Substitutions in an antibody Fv modelled against a stress responsive A/B barrel domain

The target was the stress responsive A/B barrel domain from Actinomycetes: MTQITHVVLVAWKNGHETADARVGPALRELGRSVPGIVSLVEGRSSSPEGKEDGYDYGFVITFKDASARDAYLPHPHHQVVAGMIGDHAERVLVFDV

The starting heavy (HC) and light (LC) chains, each numbered sequentially, were: VH: EVQLQQSGAELVRPGALVKLSCKASGFTSISNSMHWVKQRPEQGLELIGWIFLNNGGTIYDPKFQDKASITADTSSNTAYLQLSSLTSEDTAVYYCARSQKQSLAYWGQGTTLTVSS VL: DIKMTQSPSSMSASLGESVTITCKASRDIYDALSWYQQKPWKSPKTLIYYADELADGVPSRFSGSGSGQDYSLTISSLESDDTATYYCLQYFVALVTFGSGTKLELK

The predicted pose of the binder on its target:
């Protein structure tokens, strides 16, 4: 089984710059709630390179395989977090490897 | 404008099966969830469960796991609540609701179900 | 699962007074708390999102506060139209749960 690395970057709306105080705990709850998540890391960029292109926040989920990732996307627990992100985010970028 | 239109009142016998409907209209984007909420006469609100309309993913409160079945028809933006083995405890108003901003922001008008012997 | 303990179950108050209704969550819900007003034979109406954000069209005499596990709805300058049952709801996890309700009556 080939693991899937799901990378998500988020740029917050103006005035929503502390949204990670809500989203971070919700992501950690999601990591405990959905089968097939191997690991979840979230946070603000700590890169010294200055190449964030306006993205404030990100998270990386490792799924045990593509089937686990595909089951996660429609999962009600994911939809709760996706809704929260959607309320606060101006842009969201998703990249799977 | 956003509307949730529920099916009409039902009067049924104990042991019967009933299927209630909730049609969504006026939604231009996708919080594609539909929640079902029960309220017995002069009682509080309790979640039955909900469905994500795009793919049929569901979650149920454990109390309703063996009582309720939630389905959807995505082509018509309609969710259904099926209740089986009806008893007097199932006499209630049943609401559908859609979420926004981590709340139940839009509510149907409610469907009254009466289970009478 | 997350339990919501709402109090009081009922209360009476006079026009012009302020009242406060409380909800306590069994664990931190990170402001994923909403308040609803329900009048007899009517669907619930959203008053407050995200613990303290006023819904469109709701008078400013309604306000929400709190964080963590402890949340409150305050209705200042009570009017006769405020006679209703009020509910809280947590939506931090997919299995959302309501408080038991507070019936408010005007003396």
């Amino acid at each position: 089984m080939t693991q899937i690395t799901h990378v998500v970057l988020v740029a917050w709306k103006n005035g929503h710059e502390t949204a990670d105080a809500r989203v971070g705990p919700a992501l950690r709850e999601l990591g405990r709630s959905v089968p097939g998540i191997v690991s979840l890391v979230e946070g603000r960029s700590s890169s010294p390179e200055g190449k964030e292109d306006g993205y404030d926040y990100g998270f990386v989920i490792t799924f045990k395989d593509a089937s686990a990732r595909d089951a996660y996307l429609p999962h009600p627990h994911h939809q709760v977090v996706a809704g929260m992100i959607g309320d606060h985010a101006e842009r969201v970028l998703v990249f799977d490897v | 404008e956003v509307q949730l239109q529920q099916s009409g009142a039902e009067l049924v016998r104990p042991g019967a099966l009933v299927k209630l409907s909730c049609k969504a209209s006026g939604f231009t984007s996708i919080s594609n969830s539909m929640h079902w909420v029960k309220q017995r006469p002069e009682q509080g609100l309790e979640l039955i469960g909900w469905i994500f309309l795009n793919n049929g993913g569901t979650i149920y409160d454990p109390k309703f796991q063996d009582k309720a079945s939630i389905t959807a028809d995505t082509s018509s933006n309609t969710a259904y609540l099926q209740l089986s083995s009806l008893t007097s405890e199932d006499t209630a108003v049943y609401y559908c609701a859609r979420s926004q901003k981590q709340s139940l922001a839009y509510w149907g008008q409610g469907t009254t179900l009466t289970v009478s012997s | 699962d997350i339990k919501m303990t709402q109090s009081p179950s009922s209360m009476s108050a006079s026009l012009g007074e302020s009242v406060t209704i409380t909800c306590k969550a069994s664990r931190d819900i990170y402001d994923a708390l909403s308040w609803y007003q329900q009048k007899p034979w009517k669907s619930p109406k959203t008053l407050i999102y995200y613990a303290d954000e006023l819904a469109d069209g709701v008078p400013s005499r309604f306000s929400g506060s709190g964080s963590g596990q402890d949340y409150s709805l305050t209705i200042s300058s009570l009017e006769s139209d405020d006679t209703a049952t009020y509910y809280c709801l947590q939506y931090f996890v997919a299995l959302v749960t309501f408080g038991s309700g507070t019936k408010l009556e005007l003396k």

All structures, and the effect of every substitution, were computed rather than measured.

Round 1 changed LC alanine 94, which lay against target Pro76 and His77, to proline. In predicted binding, the substitution made the antibody superior to the starting design. Pro94 kept both contacts and added target Val80, suggesting that its compact, rigid ring suited this helical surface. The variant became the current lead.

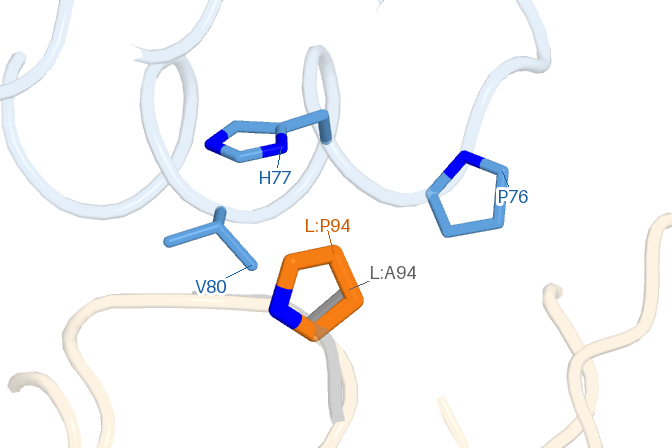
LC alanine 94 to proline beside target Pro76, His77 and Val80, with the old side chain gray, the new one orange and target residues blue. Each close-up shows one of several predicted models, with close polar atoms joined by dashes; the description keeps to bonds found in a majority of the models.

Round 2 changed HC tryptophan 50, which rested on target Pro76 and Gln79, to leucine. Predicted affinity fell as a result. Leu50 made no stable target contact, probably because it lacked the reach of the indole ring.

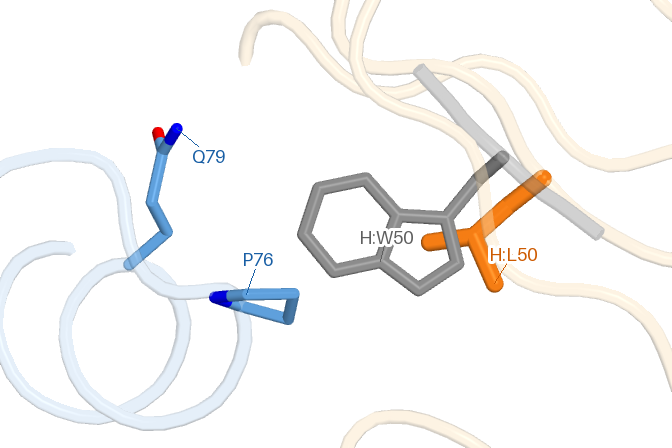
HC tryptophan 50 to leucine, with target Pro76 and Gln79.

Round 3 combined HC tryptophan 50 to glutamine, LC tyrosine 30 to phenylalanine and LC glutamate 53 to tyrosine. The original residues touched target Pro76 and Gln79, Pro25, and marginally Arg22, respectively. Judged against the current lead, the set greatly diminished predicted binding. Both LC positions kept their contacts, but HC Gln50 held none, and LC Asp31 lost its salt bridge to target Arg22. No single substitution could be blamed.

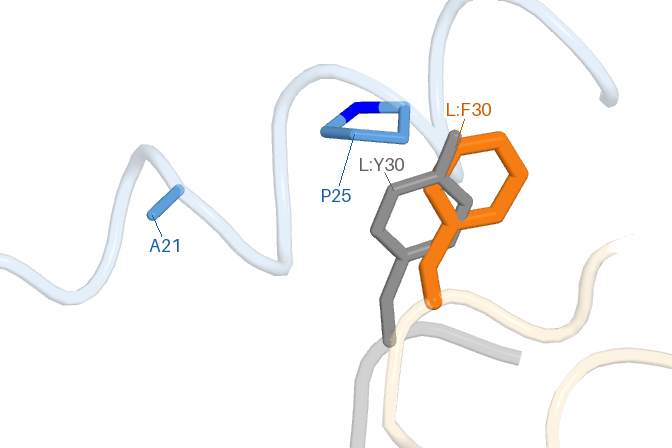
LC tyrosine 30 to phenylalanine, with target Ala21 and Pro25.

Round 4 changed LC proline 94, seated on target Pro76, His77 and Val80, to tyrosine. The computed result was a large regression from the current lead. Tyr94 retained only His77, and the site was probably too confined for a large aromatic group.

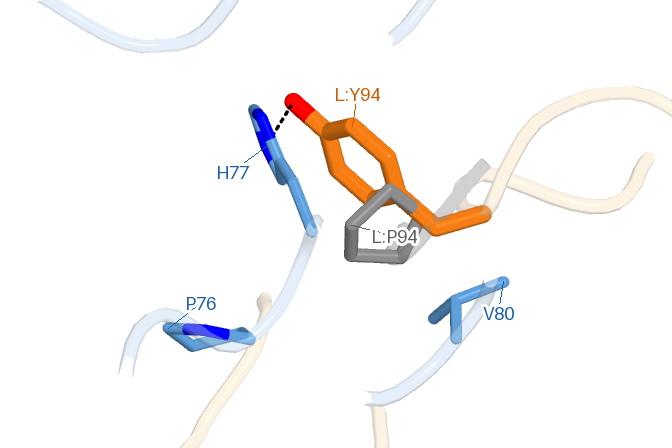
LC proline 94 to tyrosine, with target Pro76, His77 and Val80.

Round 5 changed LC tyrosine 50 to leucine. The tyrosine lay against target Arg22 and Asp87 and hydrogen-bonded to the latter. The variant underperformed the current lead in predicted binding. Leu50 only grazed Arg22, and the loss of both ring and hydroxyl probably accounted for the decline.

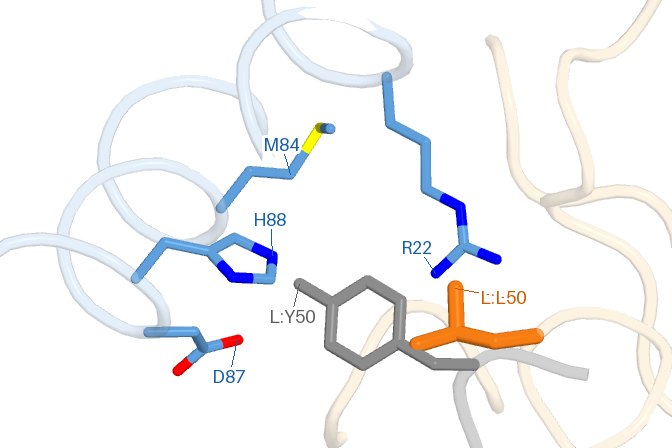
LC tyrosine 50 to leucine, with target Arg22 and Asp87.

Round 6 changed HC phenylalanine 52, which contacted target Gln79, to tyrosine. Interaction with the target was predicted to be favoured. Tyr52 preserved the packing and added a hydrogen bond to Gln79, a plausible benefit of placing a hydroxyl beside an amide. This variant became the current lead.

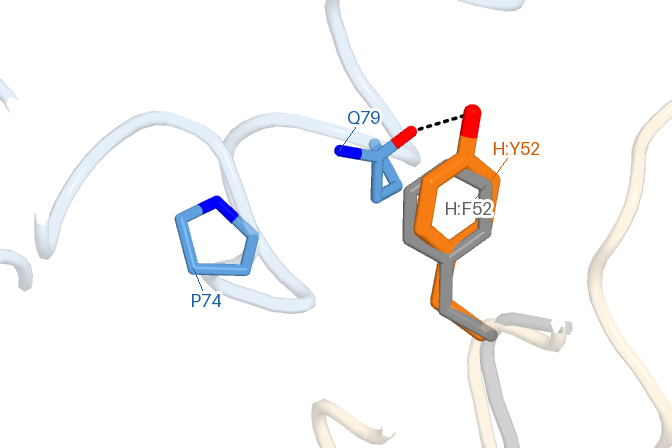
HC phenylalanine 52 to tyrosine, with target Pro74 and Gln79.

Round 7 changed HC glutamine 102, which touched target Met84, to phenylalanine. In expected binding, this made the antibody far inferior to the current lead. Phe102 reached target Val80 and Gly83 as well as Met84, so the added contacts did not explain the result. A rigid ring may have fitted this helix less well than a flexible polar chain.

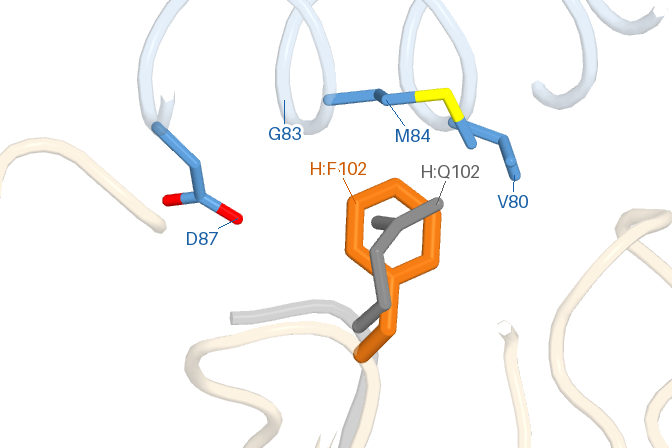
HC glutamine 102 to phenylalanine, with target Val80, Gly83 and Met84.

Round 8 changed LC tyrosine 50 to valine. In the current lead, the tyrosine contacted target Arg22, Asp87 and His88 and hydrogen-bonded to Asp87. Predicted affinity dropped sharply as a result. Val50 scarcely reached Arg22, presumably being too short to span the site, and offered no hydroxyl.

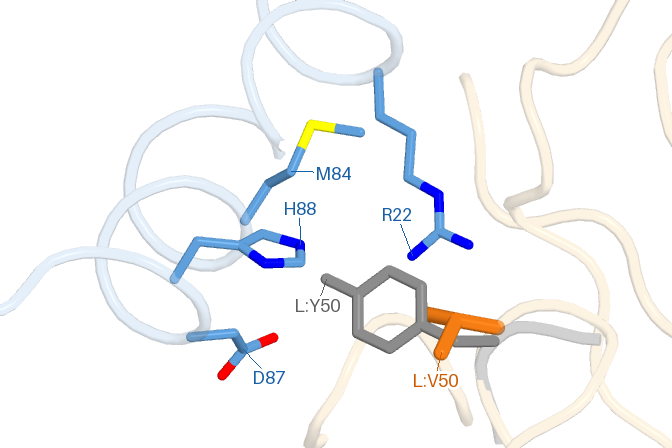
LC tyrosine 50 to valine, with target Arg22, Asp87 and His88.

Round 9 changed LC phenylalanine 92, which covered target Pro25, Ala26 and Glu29, to tryptophan. Relative to the current lead, modelled binding was much diminished. Trp92 kept these contacts, reached target Met84 and hydrogen-bonded to Glu29, but LC Asp31 lost its packing and salt bridge with target Arg22. The larger ring may have disturbed that neighbouring pair.

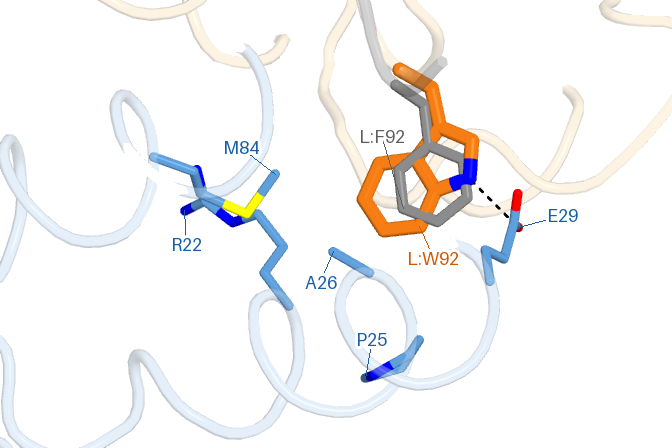
LC phenylalanine 92 to tryptophan, with target Arg22, Pro25, Ala26, Glu29 and Met84.

Round 10 changed LC tyrosine 50, the partner of target Arg22, Asp87 and His88, to glutamate. The prediction was a steep regression from the current lead. Glu50 formed a salt bridge with Arg22 but gave up the other contacts. The charge pair apparently could not replace them, and a carboxylate was a poor match for nearby Asp87.

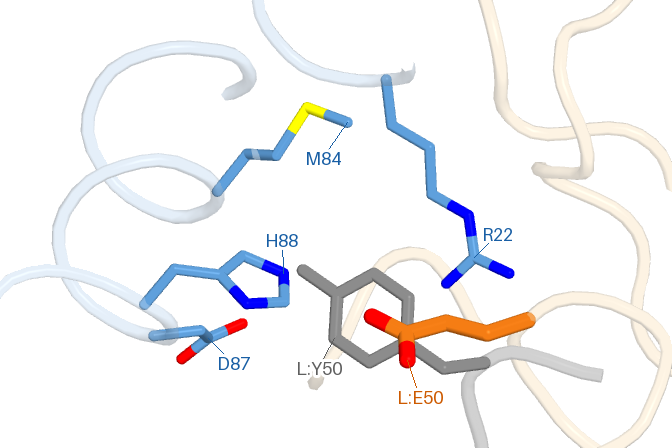
LC tyrosine 50 to glutamate, with target Arg22, Asp87 and His88.

Round 11 combined HC tryptophan 50 to tyrosine, HC tyrosine 52 to alanine and LC tyrosine 30 to phenylalanine. The original residues contacted target Pro76 and Val80, Gln79, and Pro25, respectively. The variant was predicted to underperform the current lead by a wide margin. HC Tyr50 kept only Pro76, HC Ala52 hardly reached Gln79, and LC Phe30 stayed on Pro25. Reduced aromatic coverage of the helix was a likely cause, although no substitution was isolated.

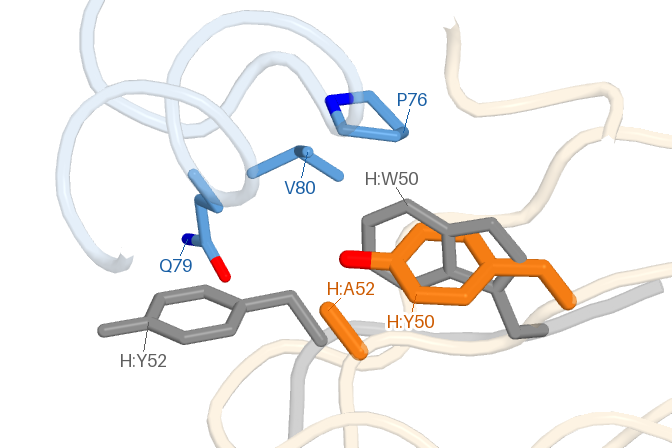
HC tryptophan 50 to tyrosine and tyrosine 52 to alanine, with target Pro76, Gln79 and Val80.

Round 12 combined HC asparagine 32 to tyrosine, glycine 57 to serine and serine 99 to glutamine. Gly57 grazed target Pro74, and the other two made no stable target contact. Modelled interaction with the target was favoured, and all three were carried into the current lead. HC Ser57 hydrogen-bonded to the Pro74 backbone, while HC Tyr32 and Gln99 still lacked stable contacts. HC Tyr52 lost its hydrogen bond to target Gln79. The source of the gain could not be assigned from this round.

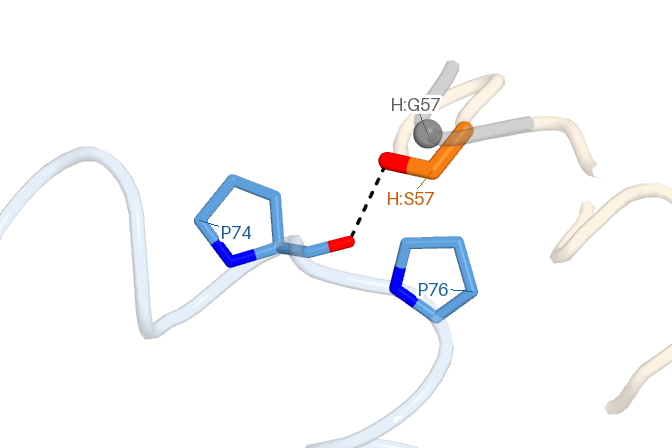
HC glycine 57 to serine, with target Pro74 and Pro76.

Round 13 changed LC tyrosine 50, which lay on target Arg22 and hydrogen-bonded to Asp87, to threonine. In predicted binding, this left the antibody far inferior to the current lead. Thr50 only brushed Arg22, and LC Glu53 lost a salt bridge to that arginine. A hydroxyl on so short a side chain presumably could not reach Asp87.

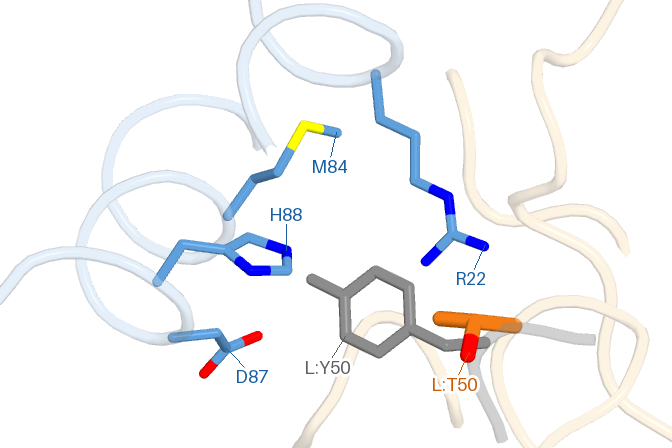
LC tyrosine 50 to threonine, with target Arg22 and Asp87.

Round 14 changed LC tyrosine 50 to phenylalanine, removing only the hydroxyl that bonded to target Asp87. Much predicted affinity was lost as a result. Phe50 lay against target Arg22 and His88 but no longer engaged Asp87. Together with the other replacements, this suggested that the site needed a hydroxyl held at the reach of an aromatic ring.

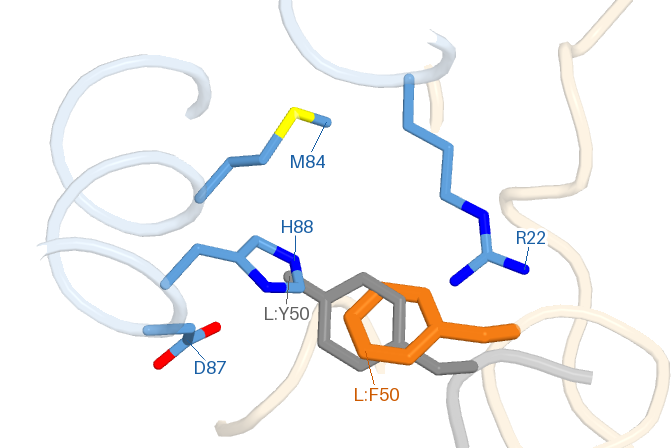
LC tyrosine 50 to phenylalanine, with target Arg22, Asp87 and His88.

Round 15 combined HC serine 57 to phenylalanine, LC tyrosine 30 to tryptophan and LC valine 93 to lysine. The original residues engaged the target's Pro74 backbone, Pro25 and Glu29, respectively. Compared with the current lead, the set diminished computed binding. HC Phe57 traded the hydrogen bond for packing, LC Trp30 stayed on Pro25, and LC Lys93 added a salt bridge to Glu29. These contacts did not identify a cause.

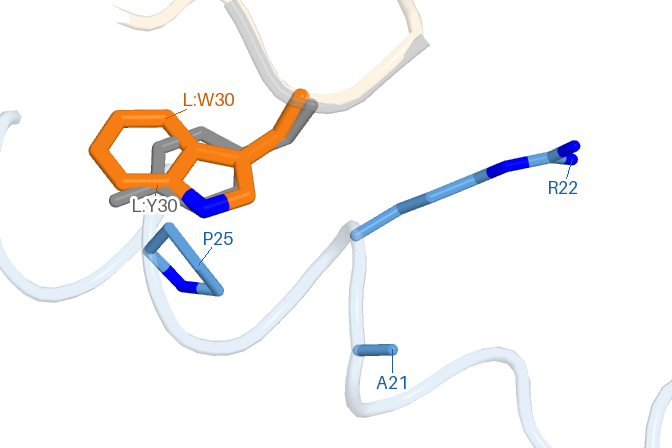
LC tyrosine 30 to tryptophan, with target Ala21, Arg22 and Pro25.

Round 16 changed HC threonine 58, in marginal contact with target Pro76, to serine. The prediction showed essentially no change from the current lead, which was retained. Ser58 was equally peripheral, so the missing methyl group probably contributed little.

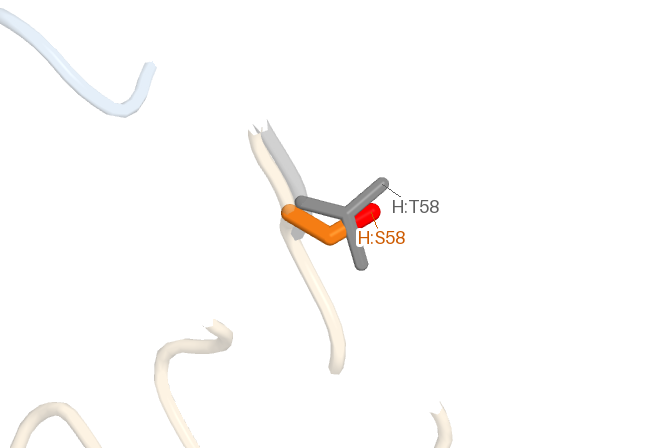
HC threonine 58 to serine, with no target residue close enough to be drawn.

Round 17 returned HC serine 57, hydrogen-bonded to the target's Pro74 backbone, to glycine. The variant was predicted to perform like the current lead, which was again kept. Gly57 only grazed Pro74, and LC Glu53 lost its salt bridge to target Arg22, so neither bond appeared essential. The gain in round 12 therefore probably came from HC Tyr32, HC Gln99 or both, perhaps through effects on loop shape.

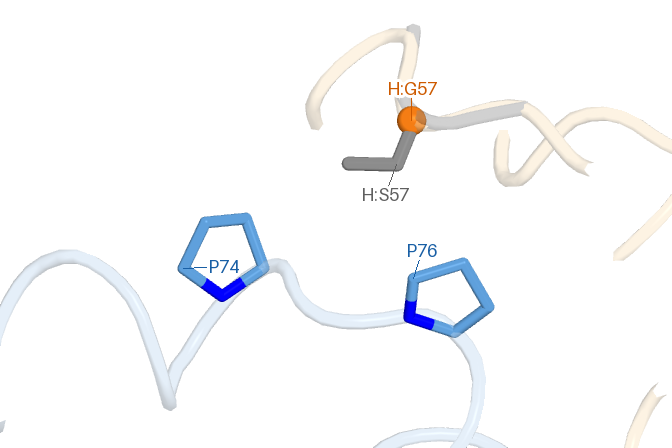
HC serine 57 to glycine, with target Pro74 and Pro76.

Round 18 combined HC tryptophan 50 to leucine, LC tyrosine 30 to leucine and LC aspartate 31 to asparagine. The original residues contacted target Pro76 and Val80, contacted Pro25, and formed a salt bridge with Arg22, respectively. Interaction with the target was predicted to be strongly disfavoured. The variant could not be placed reliably on the target, so its contacts were unknown. Removing two aromatic rings and a charge together may have left too little anchorage.

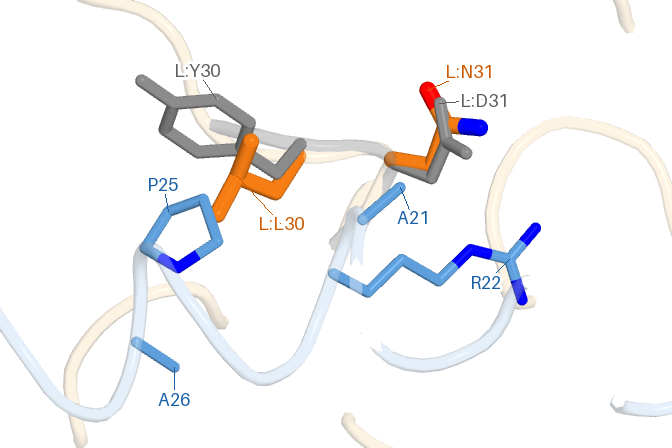
LC tyrosine 30 to leucine and aspartate 31 to asparagine, overlaid on the earlier design's pose, with target Ala21, Arg22, Pro25 and Ala26.

The best design was that of round 12, carrying LC Pro94 and HC Tyr32, Tyr52, Ser57 and Gln99. It had a confidently modelled interface and was predicted to bind far better than the starting design.

Its sequence was: VH: EVQLQQSGAELVRPGALVKLSCKASGFTSISYSMHWVKQRPEQGLELIGWIYLNNGSTIYDPKFQDKASITADTSSNTAYLQLSSLTSEDTAVYYCARQQKQSLAYWGQGTTLTVSS VL: DIKMTQSPSSMSASLGESVTITCKASRDIYDALSWYQQKPWKSPKTLIYYADELADGVPSRFSGSGSGQDYSLTISSLESDDTATYYCLQYFVPLVTFGSGTKLELK

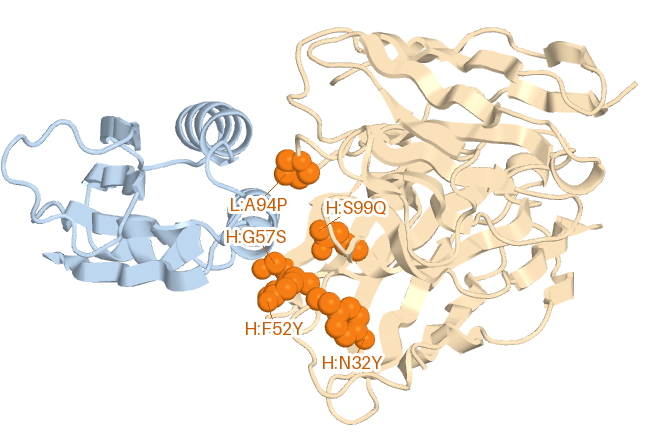
The final complex, with the target pale blue, the antibody pale orange and side chains differing from the start as orange spheres.

Overall, the predictions favoured closely fitted rings on the target's helices. Along target Pro76 to Val80, they favoured a large aromatic at HC 50 (tryptophan), tyrosine at HC 52 and a compact proline at LC 94. LC 50 needed tyrosine to contact target Arg22 and hydrogen-bond to Asp87, and every replacement tested fared worse. Phenylalanine at LC 92 suited target Pro25, Ala26 and Glu29, and glutamine at HC 102 suited target Met84. The salt bridge from LC Asp31 to target Arg22 appeared worth preserving, although it was never tested alone. HC Tyr32 and Gln99 were best kept together, while HC 57 and 58 tolerated small residues. The predictions argued against shrinking HC 50, removing the LC Tyr50 hydroxyl, or introducing larger aromatics at LC 92, LC 94 or HC 102, even where these added contacts.